A tryptophan on a helix of the globin from Croceicoccus naphthovorans is the landmark of this binding site. The site also takes in a patch of proline, alanine and leucine, a stretch carrying cysteine, methionine and phenylalanine, and the target's last helix, where arginines lie among nonpolar residues.

The target sequence is: MTTVREPTTPYEALGGADTFRRIVDRFYDLMDSEPRFAELRAMHAADLAPMREALASFLGGWAGGPRDWFEANPGRCMFSVHGEFPIDATTAGQWADAMKQAISEADMPSADLAAQLSQRLTAMARAMGAN

The starting design is a helical minibinder of 94 residues: SIIELIEEIIDDLYENKDKTEEIVEKYKKEGLEFPVNVVLLVKATSGSGGFLFYPLISDEEEFVKIGKEVKKNISKEDLKKISERMSKAYYENQ

In silico complex, binder last:
Amino acid sequence: MTTVREPTTPYEALGGADTFRRIVDRFYDLMDSEPRFAELRAMHAADLAPMREALASFLGGWAGGPRDWFEANPGRCMFSVHGEFPIDATTAGQWADAMKQAISEADMPSADLAAQLSQRLTAMARAMGAN
Amino acid sequence: SIIELIEEIIDDLYENKDKTEEIVEKYKKEGLEFPVNVVLLVKATSGSGGFLFYPLISDEEEFVKIGKEVKKNISKEDLKKISERMSKAYYENQ
């Protein structure tokens, strides 16, 4: 007899911490290595390690996982944290494209949830960059 | 003020989580579509709503349009206040 506990959150259904780490690490690897993301890369410090940690924590909590980032950053949302940085349509588009590719490569357990994740993150990024 | 109206919508939604669509439609019928859209955008992009929040914004093109309108009409300072108010409402109504 095999019984599998069903995931109770998108975080668990997407593969939990390991999945979000893979997505975020690939996202930043793409940003760091490909010229098509140069404008977005230029907005970041030379050492991306703090950003890898921060984004993985944000996305995990946003998806229903551990809320460490939100507890350390009370009352923050994606729009409020980016209000102090000059994101525009170009850099938001690069963010969306890099994130979409990183998600497509992450070999996630649920193709439907992966597509939803990609759709929502790219929409959020483009909304932040709209002028 | 529009901020006070936004805060009222936030309180209504978090005090009545089972009635989100009904409440959204009520405010939209009252002509308050933009304040509602501010609340939905902040909710969808925060830990107070997150990935599981059903986006009553129908597609990416509309989401982008709302983001543009919010950035044009709501100051960065007011967005922070709105997000803080929403976080408070979330924790008070768990």

All structures and binding outcomes here are computed predictions, and none comes from an experiment.

At the start, binder F51 on helix 4 lies in a pocket formed by target P10, W62, A63, L113, Q116, L117 and R120. Binder helix 3 meets target C77, M78 and F79, helix 5 follows the target from A123 to N131, and helix 6 reaches target R67, G75 and G83. Each new design is made by editing the incumbent, the best binder so far.

The first design combines V64A and Y90L. In the incumbent, binder V64 rests against target R126, and binder Y90 against target R67. Predicted affinity decreases, and the edits are dropped. The variant cannot be placed reliably on the target, so its contacts are unknown. Smaller side chains may cover the arginines less well, but neither edit can be singled out.

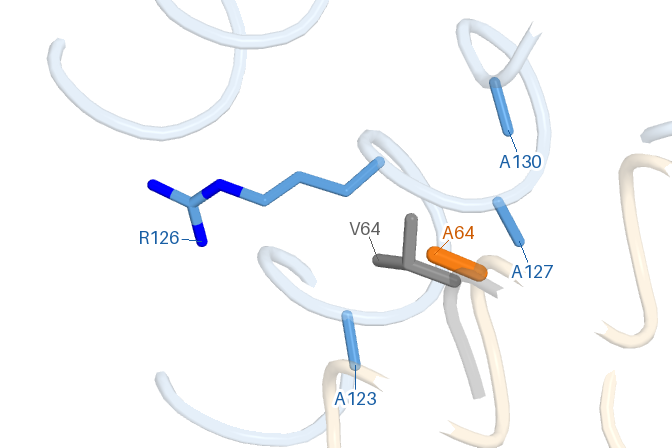
V64A is shown near target A123, R126, A127 and A130, with the old side chain in gray, the new one in orange and the target's residues in blue. The close-ups each come from a single predicted structure, whose polar contacts are dashed; the description keeps to bonds found in a majority of the models.

Next come G50V and K68E. Binder G50 only grazes target W62, while binder K68 lies against A130 and N131 at the target's end. The predicted effect is negative, so the starting design stays. The glutamate keeps the lysine's partners and the valine finds no lasting contact, while a backbone hydrogen bond to target R120 moves from binder F51 to I57. That shift suggests that a branched residue disturbs the start of helix 4, although the charge reversal could also contribute.

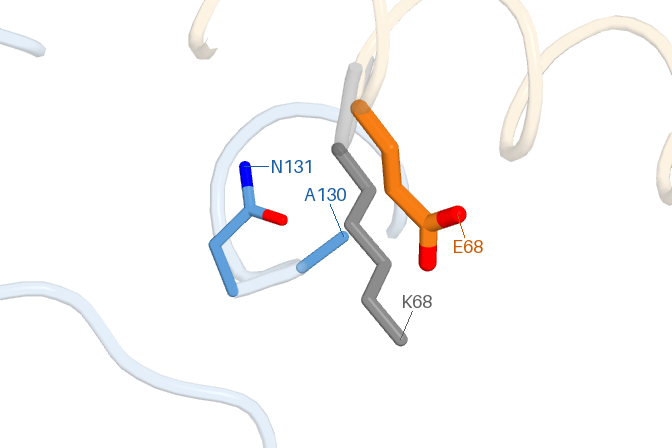
K68E is shown beside target A130 and N131.

The third design pairs S46G with F51V. Binder S46 touches target C77, and binder F51 occupies the pocket while its backbone hydrogen-bonds to target W62 and R120. Predicted affinity decreases, and neither edit is kept. The valine merely brushes target W62 and R120, and the glycine makes only faint contact with target W62, F70 and C77. Valine is probably too short to fill the pocket, and glycine may also loosen the end of helix 3.

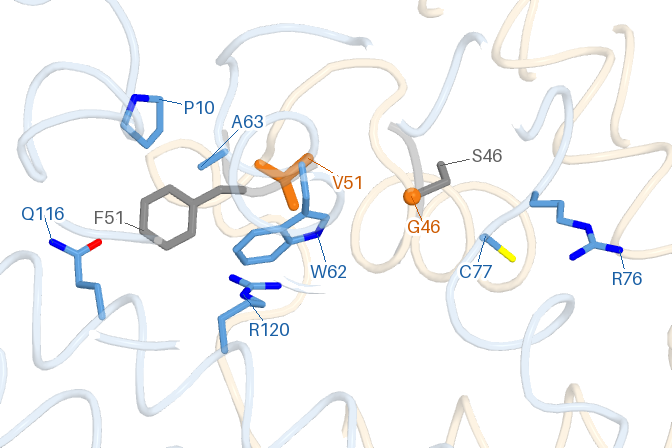
F51V and S46G are shown with target P10, W62, A63, C77, Q116 and R120.

F63E and Y90R replace aromatic side chains with charged ones. Binder F63 covers target A123, M124 and A127, and binder Y90 leans on target R67. The predicted effect is strongly negative, and the incumbent stands. No dependable bound arrangement emerges. Chemistry offers a possible cost for each edit: glutamate would put a charge on a nonpolar patch, and arginine would face another arginine.

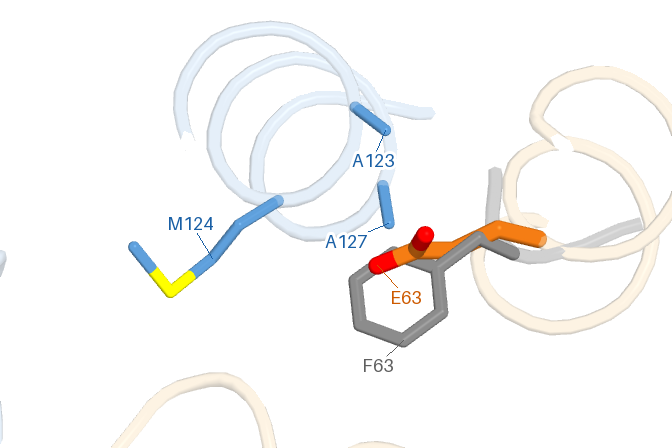
F63E is shown against target A123, M124 and A127.

In the fifth design, V64E changes the residue resting on target R126, and K76H changes one that touches target G83 and hydrogen-bonds to its backbone. Predicted affinity is essentially unchanged, and the edits are not adopted. Both new residues reproduce the old contacts. Binder S83 also gains packing and a hydrogen bond at target C77, and binder E84 a backbone bond to target G75, with no net benefit. These substitutions seem to be tolerated because they still reach the same partners.

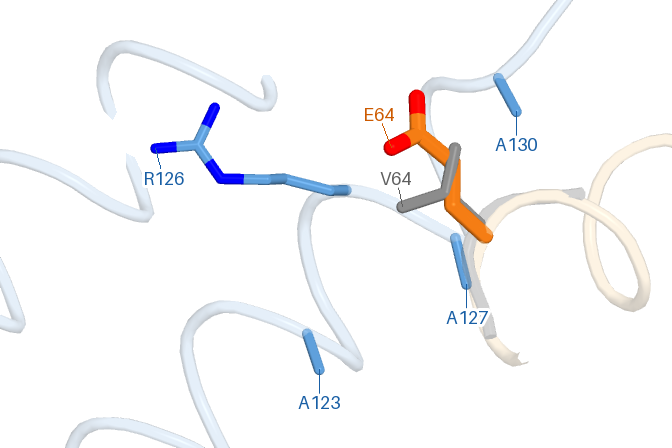
V64E is shown with target A123, R126, A127 and A130.

F51L and V64I follow, changing the binder's pocket phenylalanine and its valine beside target R126. Predicted affinity decreases, and both are discarded. The modelled complex is too uncertain to supply new contacts. Since both positions stay hydrophobic, shape is the likelier issue. The pocket may prefer a broad ring to leucine, though the isoleucine could share the blame.

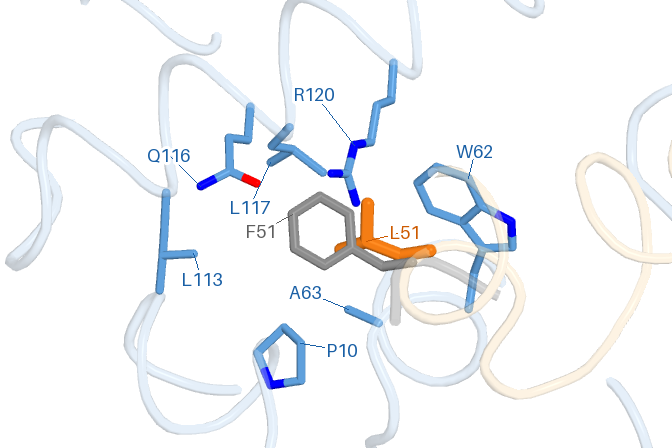
F51L is shown among target P10, W62, A63, L113, Q116, L117 and R120.

The seventh design carries F51W and G67A. Binder F51 sits in the pocket beside target W62, and binder G67 scarcely reaches target F79 and A127. Predicted affinity increases, and this design becomes the incumbent. The tryptophan keeps most of the pocket contacts and reaches target L14 in place of L113, while the alanine settles against target F79 and A127. Binder V42 now meets target C77 and binder S48 meets target R67, although binder G47 and Y91 lose their hydrogen bonds to that arginine. The larger ring plausibly fills the pocket better, and the added methyl may close a gap and steady helix 5. The credit belongs to the pair.

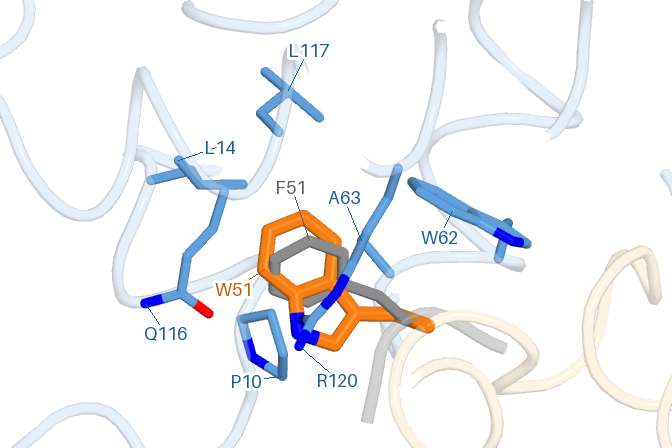
F51W is shown among target P10, L14, W62, A63, Q116, L117 and R120.

V64S and Y90W are tried on this background. Binder V64 still touches target R126, and binder Y90 now lies against target R67 and F70, with a hydrogen bond to the arginine. Predicted affinity decreases sharply, so the edits are dropped. The serine has no stable partner, and the tryptophan retains only packing on target R67. Binder E60 also loses its salt bridge to target R126, gaining a hydrogen bond to target Q119. A weaker hold on both arginines is a reasonable explanation.

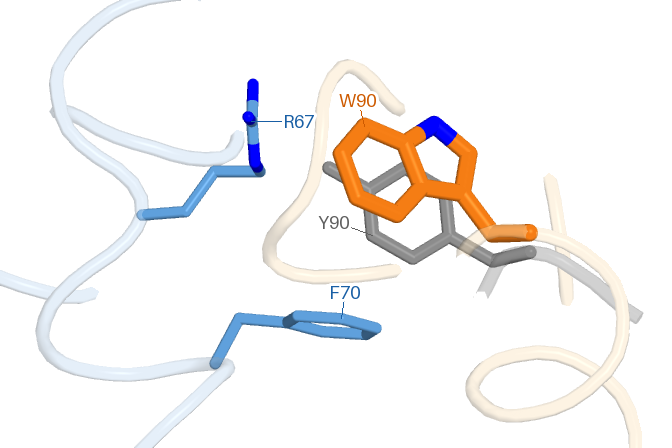
Y90W is shown beside target R67 and F70.

The ninth design brings P55T, V64I, K71Q and K76R. Binder P55, V64 and K76 touch target R120, R126 and G83, respectively. Binder K71 lies across target F79 and hydrogen-bonds to the backbone of target A127, M128 and A130. The predicted effect is strongly negative, and none is retained. The threonine disengages, the isoleucine only skims the surface, and the arginine bonds to the backbone of target H82. The glutamine holds target F79 and A127 but gives up M128 and A130. Lysine's positive charge suits the exposed carbonyls at a helix end, so its removal may be one of several costs.

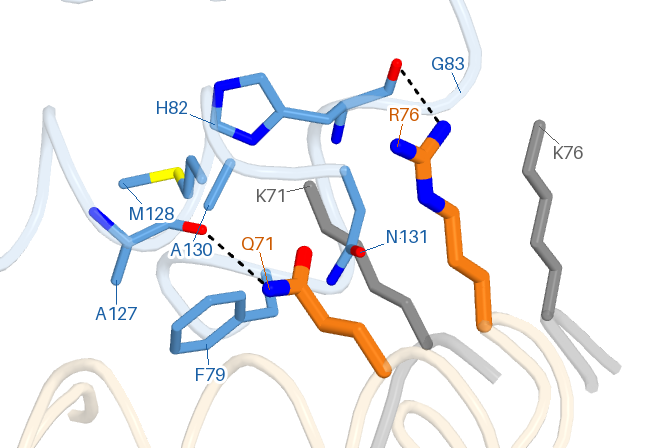
K71Q and K76R are shown with target F79, H82, G83, A127, M128 and A130.

G47S and S48P alter the binder loop leading into helix 4. Binder G47 shares a backbone hydrogen bond with target W62, and binder S48 touches target R67 and F70. The predicted effect is positive, and both edits pass into a new incumbent. The proline keeps the same partners, while the new serine only brushes target W62 and F70. Binder G49 takes over the backbone bond to target W62, and binder S46 replaces T45 in bonding to target M78. With contacts mostly rearranged, the gain may come from a stiffer loop that is cheaper to order on binding.

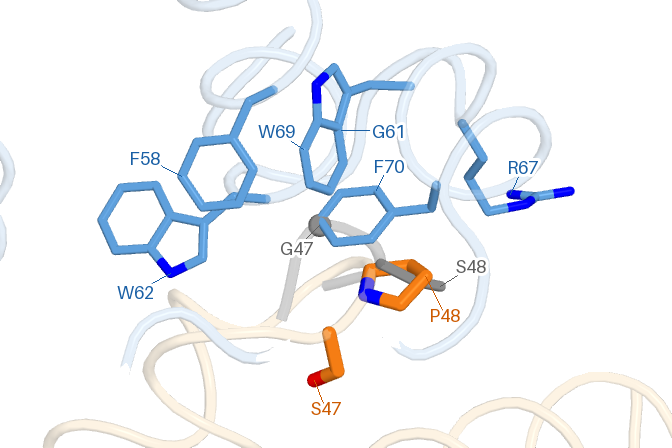
S48P and G47S are shown with target G61, W62, R67 and F70.

The eleventh design combines I3L, Y54F, S83G and S87W. Binder I3 has no regular partner, and binder Y54 touches target R120 and A123. Binder S83 rests on target G75 and C77 and bonds to the backbone of target G75 and R76, while binder S87 hardly reaches target P74 and G75. Predicted affinity increases, and all four edits are carried forward. The phenylalanine lies against target W62, R120 and M124, and the tryptophan spreads over target F70, E71, P74 and G75. Binder V42 and L79 also close onto target C77, the latter reaching target F79 too. Added nonpolar burial probably outweighs the hydrogen bonds lost with the glycine. The new leucine stays out of the interface.

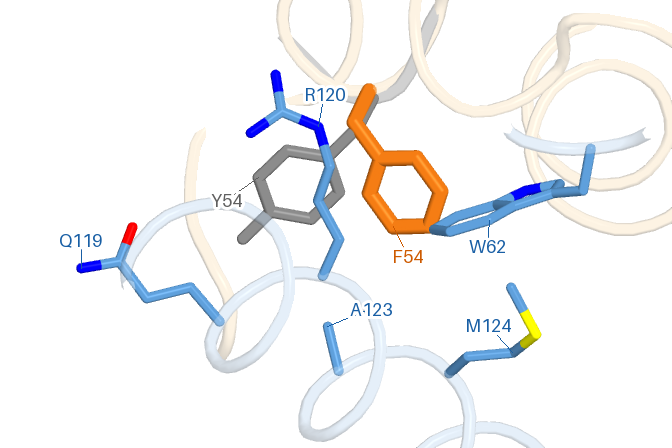
Y54F is shown with target W62, Q119, R120, A123 and M124.

S47E, W51F, F54A and A67S come next. Binder S47 grazes target W62 and F70, and binder W51 fills the pocket. Binder F54 touches target W62, R120 and M124, and binder A67 meets target F79 and A127. There is a large decrease in predicted affinity, and the incumbent holds. The smaller pocket ring loses target L14 and A63, and the alanine keeps only target R120. Binder T45 and S46 also lose contacts with target F79 and M78. The glutamate and serine keep their predecessors' partners, so reduced aromatic packing around target W62 is the most visible candidate cause.

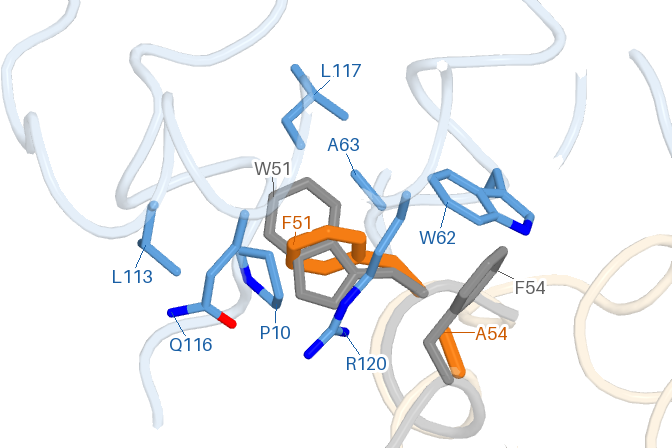
W51F and F54A are shown with target P10, W62, A63, Q116, L117 and R120.

The thirteenth design makes A44V, S46D, S47A and E60F. The backbone of binder A44 bonds to target W62, and binder S46 touches target C77 and bonds to the backbone of M78. Binder S47 skims target W62 and F70, while binder E60 lies on target A123 and R126, forming a salt bridge with the latter. The predicted effect is strongly negative, and the set is rejected. No trustworthy placement is found. Phenylalanine cannot form the salt bridge, and valine or aspartate may fit poorly where helix 3 meets the target, but these remain conjectures.

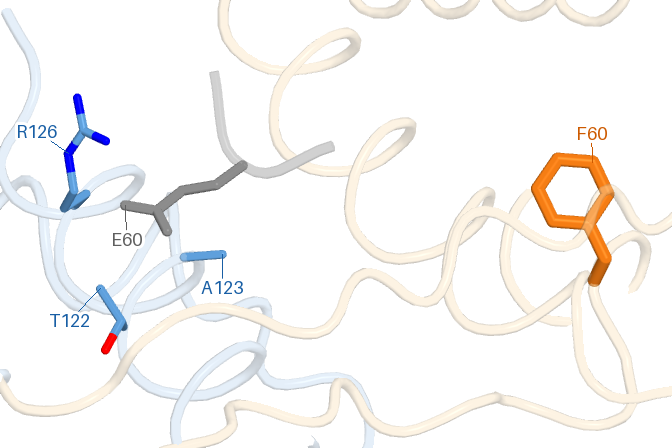
E60F, laid onto the incumbent's pose, is shown with target T122, A123 and R126.

V64A and L79N change the binder valine on target R126 and the binder leucine on target C77 and F79. Predicted affinity decreases greatly, and neither edit survives. Both new residues fall out of steady contact, and binder L41, V42 and T45 also lose their packing on the target's C77 and F79 patch. The leucine may support a hydrophobic cluster shared with helix 3, which a polar asparagine would disrupt, although shortening the valine may matter as well.

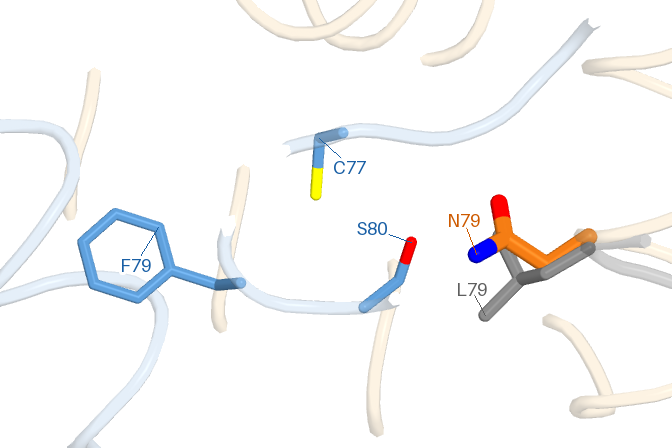
L79N is shown beside target C77, F79 and S80.

The fifteenth design introduces L5K and F53Y, at binder positions with no persistent target contact. The predicted effect is neutral, and the incumbent is retained. Neither new side chain engages the target, which probably explains the indifference.

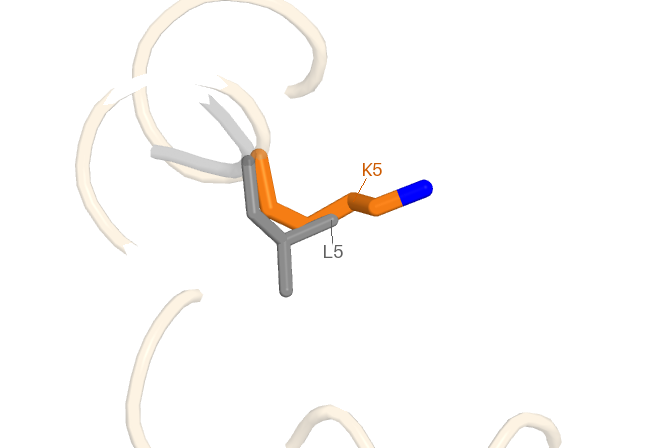
L5K is shown with no target residue near enough to draw.

Another design joins S46E, S47T, G49F and E61D. Binder S46 contacts target C77 and M78, and binder S47 lightly touches target W62 and F70. Binder G49 now shares a backbone bond with target G61, and binder E61 forms a salt bridge with target R126. Predicted affinity decreases steeply, and the edits are set aside. The old contacts at these positions persist, while the glutamate adds target F79 and the phenylalanine adds target T9 and G64. Elsewhere, binder V42, L52 and A67 lose target C77, P10 and F79, respectively. The contacts do not readily explain so large a drop, though replacing a loop glycine may strain the backbone, and burying a glutamate may be costly.

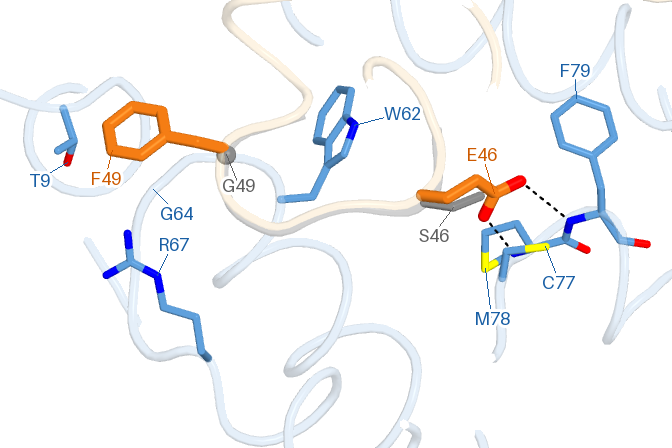
G49F and S46E are shown with target T9, W62, G64, C77, M78 and F79.

The best design overall is the eleventh, which carries I3L, G47S, S48P, W51 from the F51W edit, Y54F, G67A, S83G and S87W. Its predicted affinity is far above that of the start, and its interface is modelled with confidence.

Its sequence is: SILELIEEIIDDLYENKDKTEEIVEKYKKEGLEFPVNVVLLVKATSSPGGWLFFPLISDEEEFVKIAKEVKKNISKEDLKKIGERMWKAYYENQ

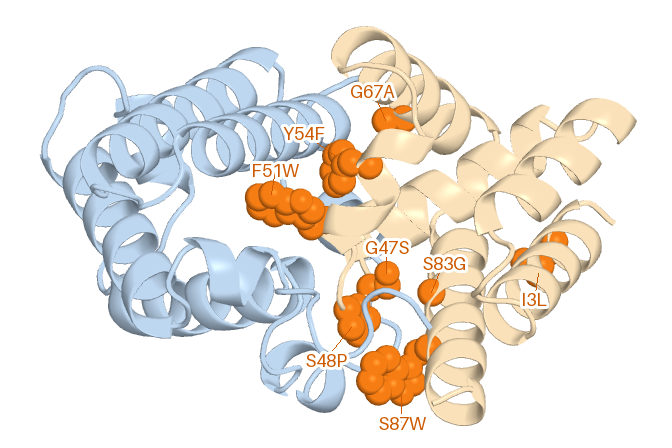
The whole final complex is shown with the target in pale blue, the binder in pale orange and the side chains that differ from the start as orange spheres.

Because every design changes several residues, preferences at single positions are inferences. The predictions favor aromatic bulk around target W62, with tryptophan at binder position 51 reaching into the pocket and phenylalanine at 54 extending to target M124. They favor a binder loop with S47, P48 and glycines at 49 and 50, whose backbones bond to target G61 and W62. Target C77 and F79 are best served by close, mostly nonpolar packing from binder L41, V42, T45, A67 and L79, with a small S46 alongside, while binder W87 covers the target surface around F70 and P74.

Along the target's last helix, the favored binder keeps F63 on the alanine patch, acidic residues at 60 and 61 beside target R126, and K71 bonded to the backbone at the helix end. Binder position 64 should stay in contact with target R126, as valine and glutamate do, and tyrosine remains the preferred residue at binder position 90 for target R67. The predictions argue against shrinking the aromatics at binder positions 51 and 54, placing polar groups at 63 or 79, crowding the turn after helix 3, and giving up the charged contacts of binder E60 and K71.